Biochemist: The target is an HTH arsR-type domain-containing protein from Pseudomonadota.

Its sequence is: MKTNEIAKILAELGNETRLEIFRLLVKVGMPGISIGEIGKRMSLPASTLAFHLKGLMAAELITQEKSGRTVMCCANLSTLTYVIHVLATECCIEQKELVND

The starting minibinder is: DSYADAFYMIYQLFEKSEDKEEFAEALKEFMEDFIKEGDDPYELLSEIDKSIKQLEEEAKNDPDAKEYLKKVYKIKKILEKVIEELENQ

Folding the sequences together gives this model.
């Protein structure tokens, strides 16, 4: 995963409103909650909420499932876990000792 | 009771449409069903106006919010025309 891809994912969570939405969805777990319920719990107007959900979706930090007039949202922890894992596995690789024959 | 799901769907219609006329036709059809199901188009406009106030503040420091807000203004203008047309039927 390239630095710019990681930066885009982390930048979405750098917004306080999107971070709070993400934290709410993490706490809720499966099967998620509707966009309407997110708006109620966060006290967010409709198009403001849509803006933030669009950003989270683009970063694959949430998933959505439509059912009629309702859109259910769930956190996608795999995206965040993968970013953290990639960065953490780079720890100390320059401290490798020289390979001897 | 939240119109957030409705606006999200309207926004998706806007993104899918090739031009203003195609969007207006799709939006009119959507709004006919919205009204028939007992939902209030003026409450939807009120929710959009609240969002615009918040987005204008975010747009000061967020280029993505600024670009999104341009789309919200366009959606609102077309939505107002569609609501007026439906009231005259």
């Amino acid at each position: 995963m390239k630095t710019n891809e990681i930066a885009k994912i982390l930048a979405e969570l750098g917004n306080e409103t999107r971070l709070e939405i993400f934290r709410l969805l993490v706490k809720v777990g499966m099967p998620g909650i509707s966009i309407g319920e997110i708006g109620k719990r966060m006290s967010l107007p409709a198009s403001t909420l849509a803006f933030h959900l669009k950003g989270l979706m683009a970063a694959e930090l949430i998933t959505q499932e439509k059912s009629g007039r309702t859109v259910m949202c769930c956190a996608n922890l795999s995206t965040l876990t993968y970013v953290i894992h990639v960065l953490a596995t780079e720890c100390c690789i320059e401290q490798k000792e020289l390979v001897n024959d | 009771d939240s119109y957030a799901d409705a606006f999200y769907m309207i926004y998706q219609l806007f993104e899918k449409s090739e031009d203003k006329e195609e969007f207006a036709e799709a939006l009119k059809e959507f709004m006919e069903d919205f009204i028939k199901e007992g939902d209030d188009p003026y409450e939807l406009l009120s929710e959009i106006d609240k969002s615009i106030k918040q987005l204008e503040e975010e747009a000061k420091n967020d280029p993505d919010a600024k670009e999104y807000l341009k789309k919200v203004y366009k959606i609102k203008k077309i939505l107002e025309k569609v609501i007026e047309e439906l009231e005259n039927q």

Structural biologist: Every structure and outcome here is predicted, and nothing rests on a binding measurement.

Biochemist: The first mutant combines Asp5Gln and Glu37Asp in the binder. What do the original residues touch, and what happens?

Structural biologist: Asp5, in helix 1, rests on target Ile35 and hydrogen-bonds to the backbone of target Gly36 and Val71. Glu37, in helix 2, lies against target Arg69. The mutant scores below the start. It has no reliably predicted placement on the target, and neither mutation can be blamed alone.

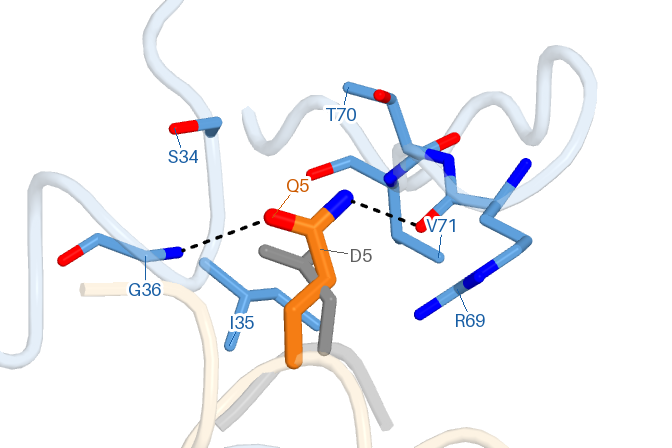
Asp5Gln near target Ile35, Gly36 and Val71, with the old side chain gray, the new one orange and target residues blue. Throughout, dashed lines are the polar contacts of just the one model drawn; the text counts only contacts that most of the models share.

Biochemist: What about Phe7Asn, in helix 1?

Structural biologist: Phe7 covers target Ala46, Ser47 and Ala50, and replacing it is predicted to be harmful. The new contacts are uncertain, but a small polar amide probably cannot cover this alanine-rich surface as the ring does.

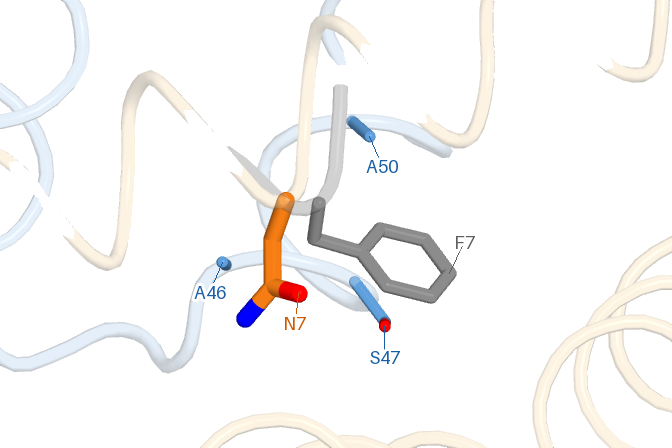
Phe7Asn beside target Ala46, Ser47 and Ala50.

Biochemist: How does Asp5Asn fare together with Ala65Glu?

Structural biologist: Asp5 bonds to the target backbone, while Ala65, in helix 4, touches target Phe51. The pair scores about level with the start and is not kept. Asn5 retains only the bond to target Val71, and Glu65 still meets Phe51. Some contacts with target Thr48 disappear, and binder Lys71 comes near the like-charged target Lys54. Asparagine may be tolerable because it resembles aspartate in size and shape.

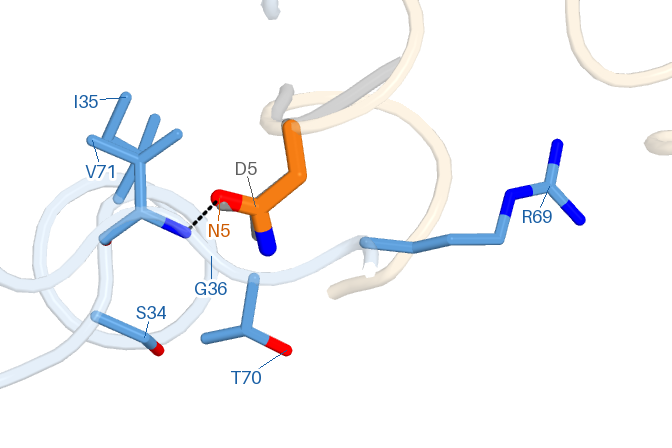
Asp5Asn with target Ile35, Gly36 and Val71.

Biochemist: And Met9Leu, in helix 1?

Structural biologist: Met9 leans on target Arg69. This mutant comes out ahead in the prediction and becomes the best design so far. Leu9 touches target Lys66 and Val71 as well as Arg69, although binder Gln12 loses its hydrogen bond to Lys66. The branched side chain seems to fit better between the valine and the hydrocarbon stems of the basic residues.

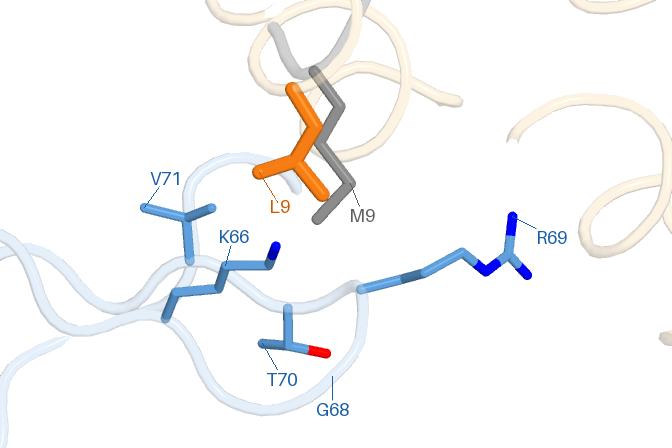
Met9Leu among target Lys66, Arg69 and Val71.

Biochemist: With Leu9 carried forward, what do Asp5Leu and Ile52Gln do?

Structural biologist: Asp5 still bonds to the target backbone, and Ile52, in helix 3, only grazes target Ser47. The mutant scores far below the best design so far, with no dependable binding arrangement. Leucine's side chain cannot form hydrogen bonds, and glutamine might disturb the binder's own packing, so either could be responsible.

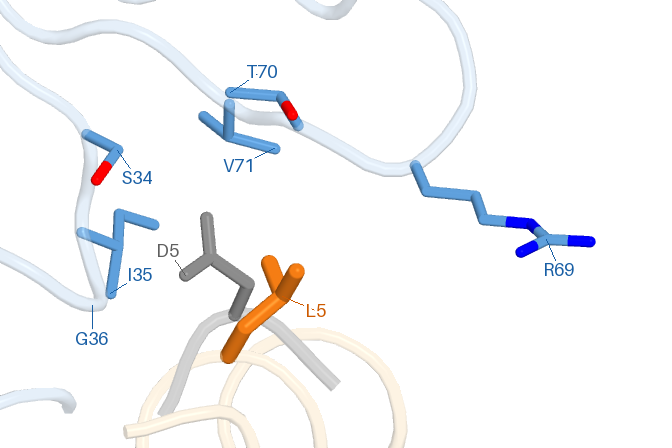
Asp5Leu near target Ile35, Gly36 and Val71.

Biochemist: What happens with Glu58Gln, in helix 3?

Structural biologist: Glu58 lightly brushes target Thr48, Phe51 and His52. The mutant is inferior by the score. Gln58 stays marginally in touch with Phe51 and His52. Elsewhere, binder Tyr8 gains contact with target Leu53, and binder Ser51 loses a hydrogen bond to target Ser47. That bond or the missing charge may matter, but the contacts give no clear explanation.

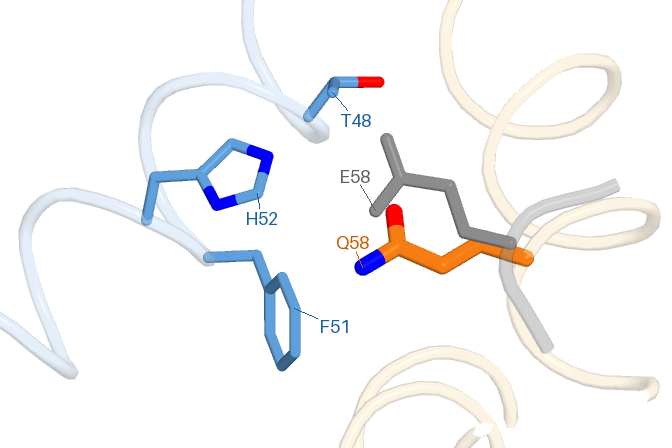
Glu58Gln alongside target Thr48, Phe51 and His52.

Biochemist: And Leu55Asn, in the same helix?

Structural biologist: Leu55 sits against target Ser47, Thr48 and Phe51. With asparagine, the design is less likely to bind, by the model. Asn55 hydrogen-bonds to Ser47 and Thr48 but leaves Phe51. Binder Lys50 also parts from target Pro45, and binder Gln54 loses its bond to Thr48. The new polar bonds apparently do not repay the lost hydrophobic packing.

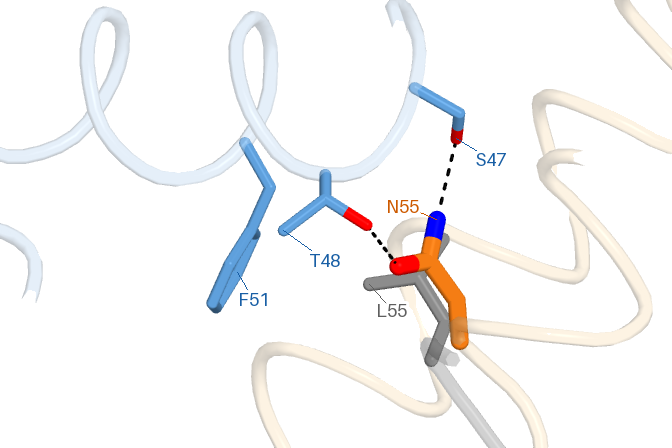
Leu55Asn with target Ser47, Thr48 and Phe51.

Biochemist: Lys50Asp reverses a charge in helix 3. What follows?

Structural biologist: Lys50 touches target Pro45. The mutation is predicted to be harmless, with no real gain, and is not kept. Asp50 touches the same proline, suggesting that this contact depends little on charge.

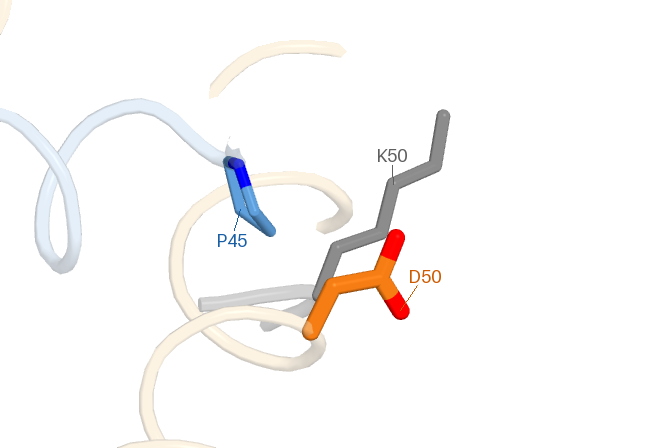
Lys50Asp next to target Pro45.

Biochemist: What about Val72His, in helix 4?

Structural biologist: Val72 rests on target Ser47. The mutant comes out far behind in the prediction. His72 hydrogen-bonds to Ser47, and binder Tyr8 and Tyr68 gain contacts. However, binder Ser51 loses bonds to target Ser47 and the Thr48 backbone, and binder Lys50 leaves target Pro45. The larger ring probably disrupts the arrangement around Ser47.

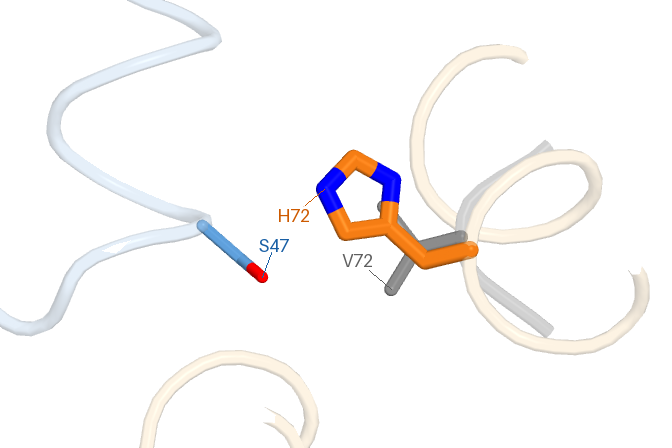
Val72His beside target Ser47.

Biochemist: How does Asp5Glu do on its own?

Structural biologist: Asp5 touches target Ile35 and bonds to the backbone of Gly36 and Val71. The mutant scores below the best design so far. Glu5 contacts target Ile35, Gly36 and Thr70 and keeps the Val71 bond, but loses the Gly36 bond. Binder Ala4 and Leu9 lose contact with target Ile35 and Val71, respectively. Since the charge is unchanged, the extra length is the likely problem.

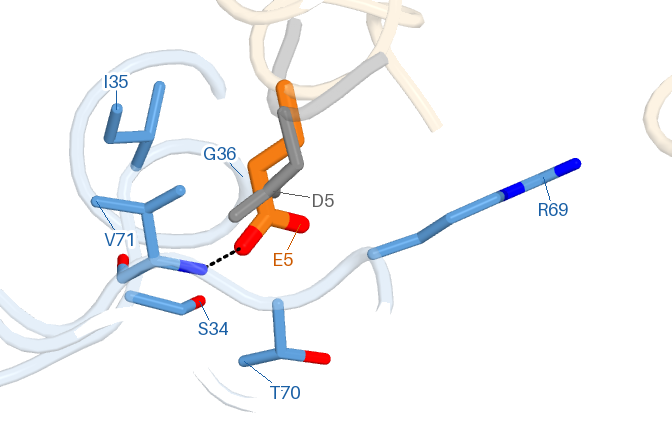
Asp5Glu among target Ile35, Gly36, Thr70 and Val71.

Biochemist: And Leu9Phe?

Structural biologist: Leu9 nestles among target Lys66, Arg69 and Val71. The mutation is predicted to be harmful. Phe9 merely skims Lys66, and although binder Tyr8 now reaches Val71, binder Asp5 loses its bond there. Taken with the methionine result, this suggests that leucine's compact shape matters beyond its hydrophobicity.

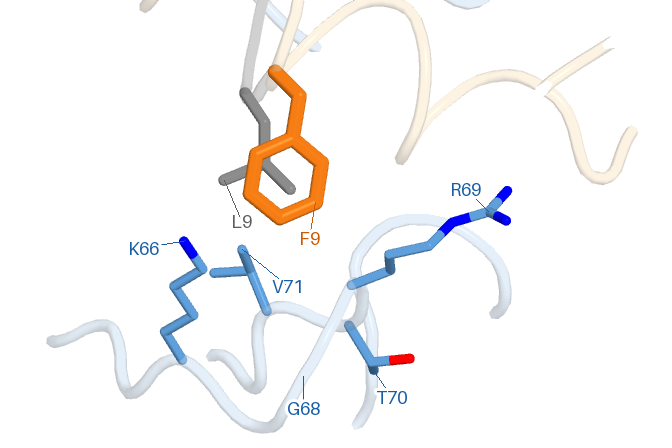
Leu9Phe near target Lys66, Arg69 and Val71.

Biochemist: What does Ala4Glu do in helix 1?

Structural biologist: Ala4 contacts target Ile35 and Ala46. The score is essentially unchanged, so alanine stays. Glu4 additionally reaches target Gly36 and Leu49, while binder Gln54 loses contact with target Pro45. The cost of placing a charge near nonpolar groups may cancel the added packing.

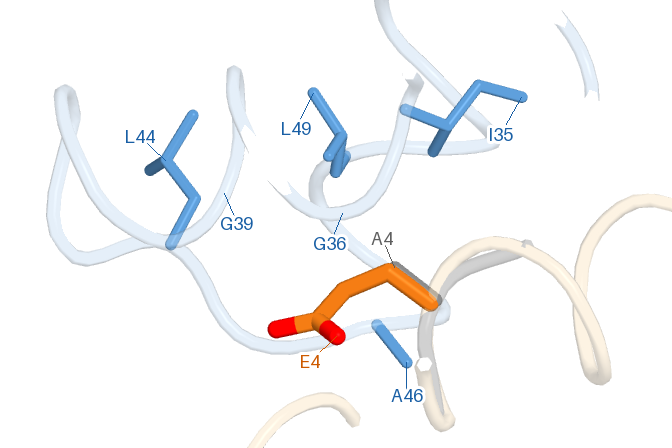
Ala4Glu with target Ile35, Gly36, Ala46 and Leu49.

Biochemist: How about Phe30Tyr with Ala65Lys?

Structural biologist: Phe30, in helix 2, lies against target Arg69, and Ala65 against target Phe51. The pair is inferior by the score. Tyr30 hardly reaches Arg69, while Lys65 still meets Phe51. Binder Leu55 loses Phe51, binder Lys50 loses target Pro45, and binder Ser51 loses its bond to the target Thr48 backbone. This looser packing may explain the drop, but either mutation could cause it.

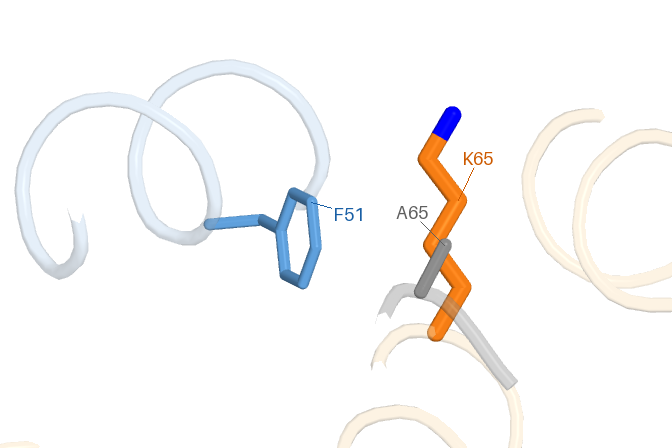
Ala65Lys beside target Phe51.

Biochemist: And Ser2Asn with Gln54Ser?

Structural biologist: Ser2, in the opening loop, has no consistent target contact at this stage. Gln54, in helix 3, touches target Pro45 and Thr48 and hydrogen-bonds to the latter. The mutant scores above the best design so far and replaces it. Asn2 bonds to the backbone of target Gly36, while Ser54 only grazes Thr48. The new bond could help, as could a smaller residue at position 54, but their effects cannot be separated.

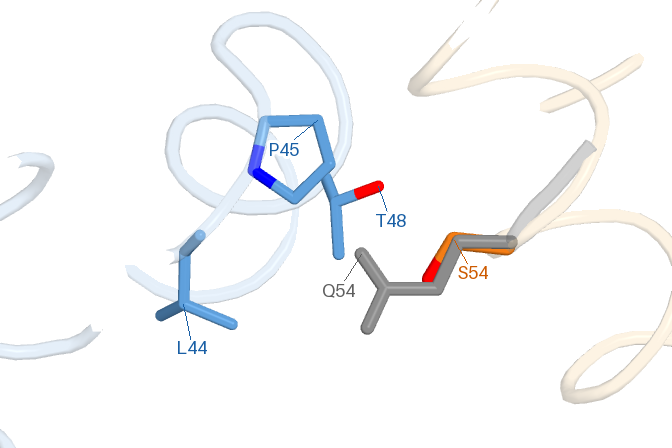
Gln54Ser near target Leu44, Pro45 and Thr48.

Biochemist: On the design carrying Asn2, Leu9 and Ser54, what does Leu55Tyr do?

Structural biologist: Leu55 lies across target Ser47, Thr48 and Phe51. With tyrosine, the design is far less likely to bind, by the model. Tyr55 keeps Thr48 and Phe51 but loses Ser47. That change hardly explains so large a drop, though the ring may be too bulky for a site that suits leucine.

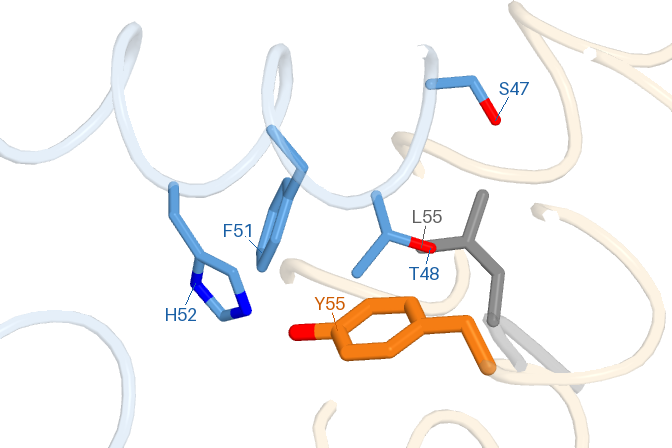
Leu55Tyr with target Ser47, Thr48, Phe51 and His52.

Biochemist: What about Phe34Tyr with Ile52Phe?

Structural biologist: Phe34, in helix 2, has only glancing contact with target Arg69, as Ile52 does with target Ser47. The pair comes out far behind in the prediction, and its position on the target is unresolved. Larger side chains might upset the binder's own packing, but neither mutation is tested alone.

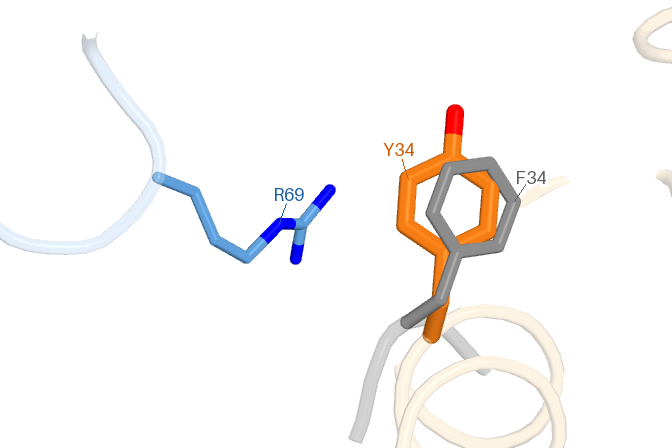
Phe34Tyr near target Arg69, with the mutant laid onto the earlier design's pose.

Biochemist: And Tyr68Phe, in helix 4?

Structural biologist: Tyr68 contacts target Ser47, Ala50 and Phe51 and hydrogen-bonds to the Ser47 backbone. The mutation is predicted to be helpful and is kept. Phe68 gives up that bond and lies against target Ala50, Phe51 and Lys54. Binder Ser51 gains contact with target Pro45 and loses its bond to the Thr48 backbone. Without the hydroxyl, the ring may settle more comfortably on this largely nonpolar patch.

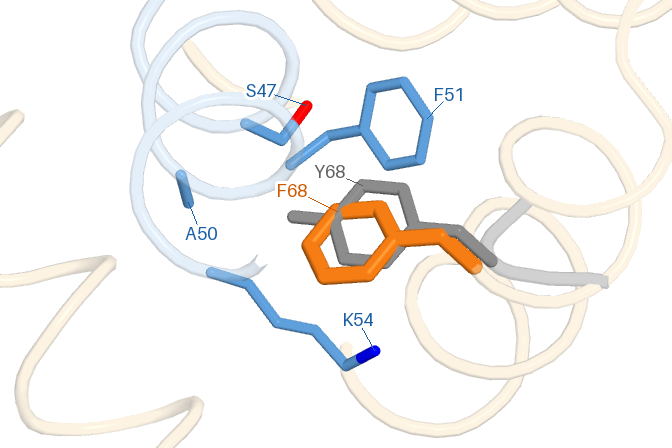
Tyr68Phe among target Ser47, Ala50, Phe51 and Lys54.

Biochemist: Which design is best overall?

Structural biologist: The one carrying Ser2Asn, Met9Leu, Gln54Ser and Tyr68Phe. It scores far above the start, and its interface is predicted with confidence.

Its sequence is: DNYADAFYLIYQLFEKSEDKEEFAEALKEFMEDFIKEGDDPYELLSEIDKSIKSLEEEAKNDPDAKEFLKKVYKIKKILEKVIEELENQ

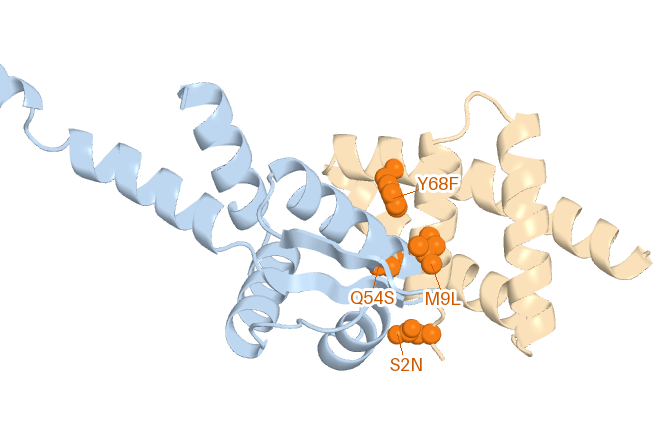
The whole final complex, with the target pale blue, the binder pale orange and side chains that differ from the start as orange spheres.

Biochemist: So what does this target want from a binder?

Structural biologist: Along binder helix 1, the predictions favor a short hydrogen-bonding residue at position 5, with aspartate engaging the backbone of target Gly36 and Val71. They also favor Phe7 over target Ala46 and Ala50, and Leu9 among target Lys66, Arg69 and Val71. Binder Asn2 and Ser54 are favored as a pair.

Around target Ser47 and Phe51, they favor nonpolar side chains of fitting size, namely binder Leu55, Phe68 and Val72. Binder Ser51 supplies hydrogen bonds around Ser47, binder Tyr8 bonds to target Gln64, and binder Asp39 forms a salt bridge with target Arg69, though no mutation tests these residues. Binder positions 4 and 50 tolerate an acidic side chain.

The predictions argue against lengthening position 5, putting rings at 9, 55 or 72, placing asparagine at 7 or 55, or swapping Glu58 for glutamine. Binder Ile52 also deserves caution, although it changes only alongside other mutations. Overall, they appear to favor a good fit that preserves neighboring contacts over simply adding hydrogen bonds.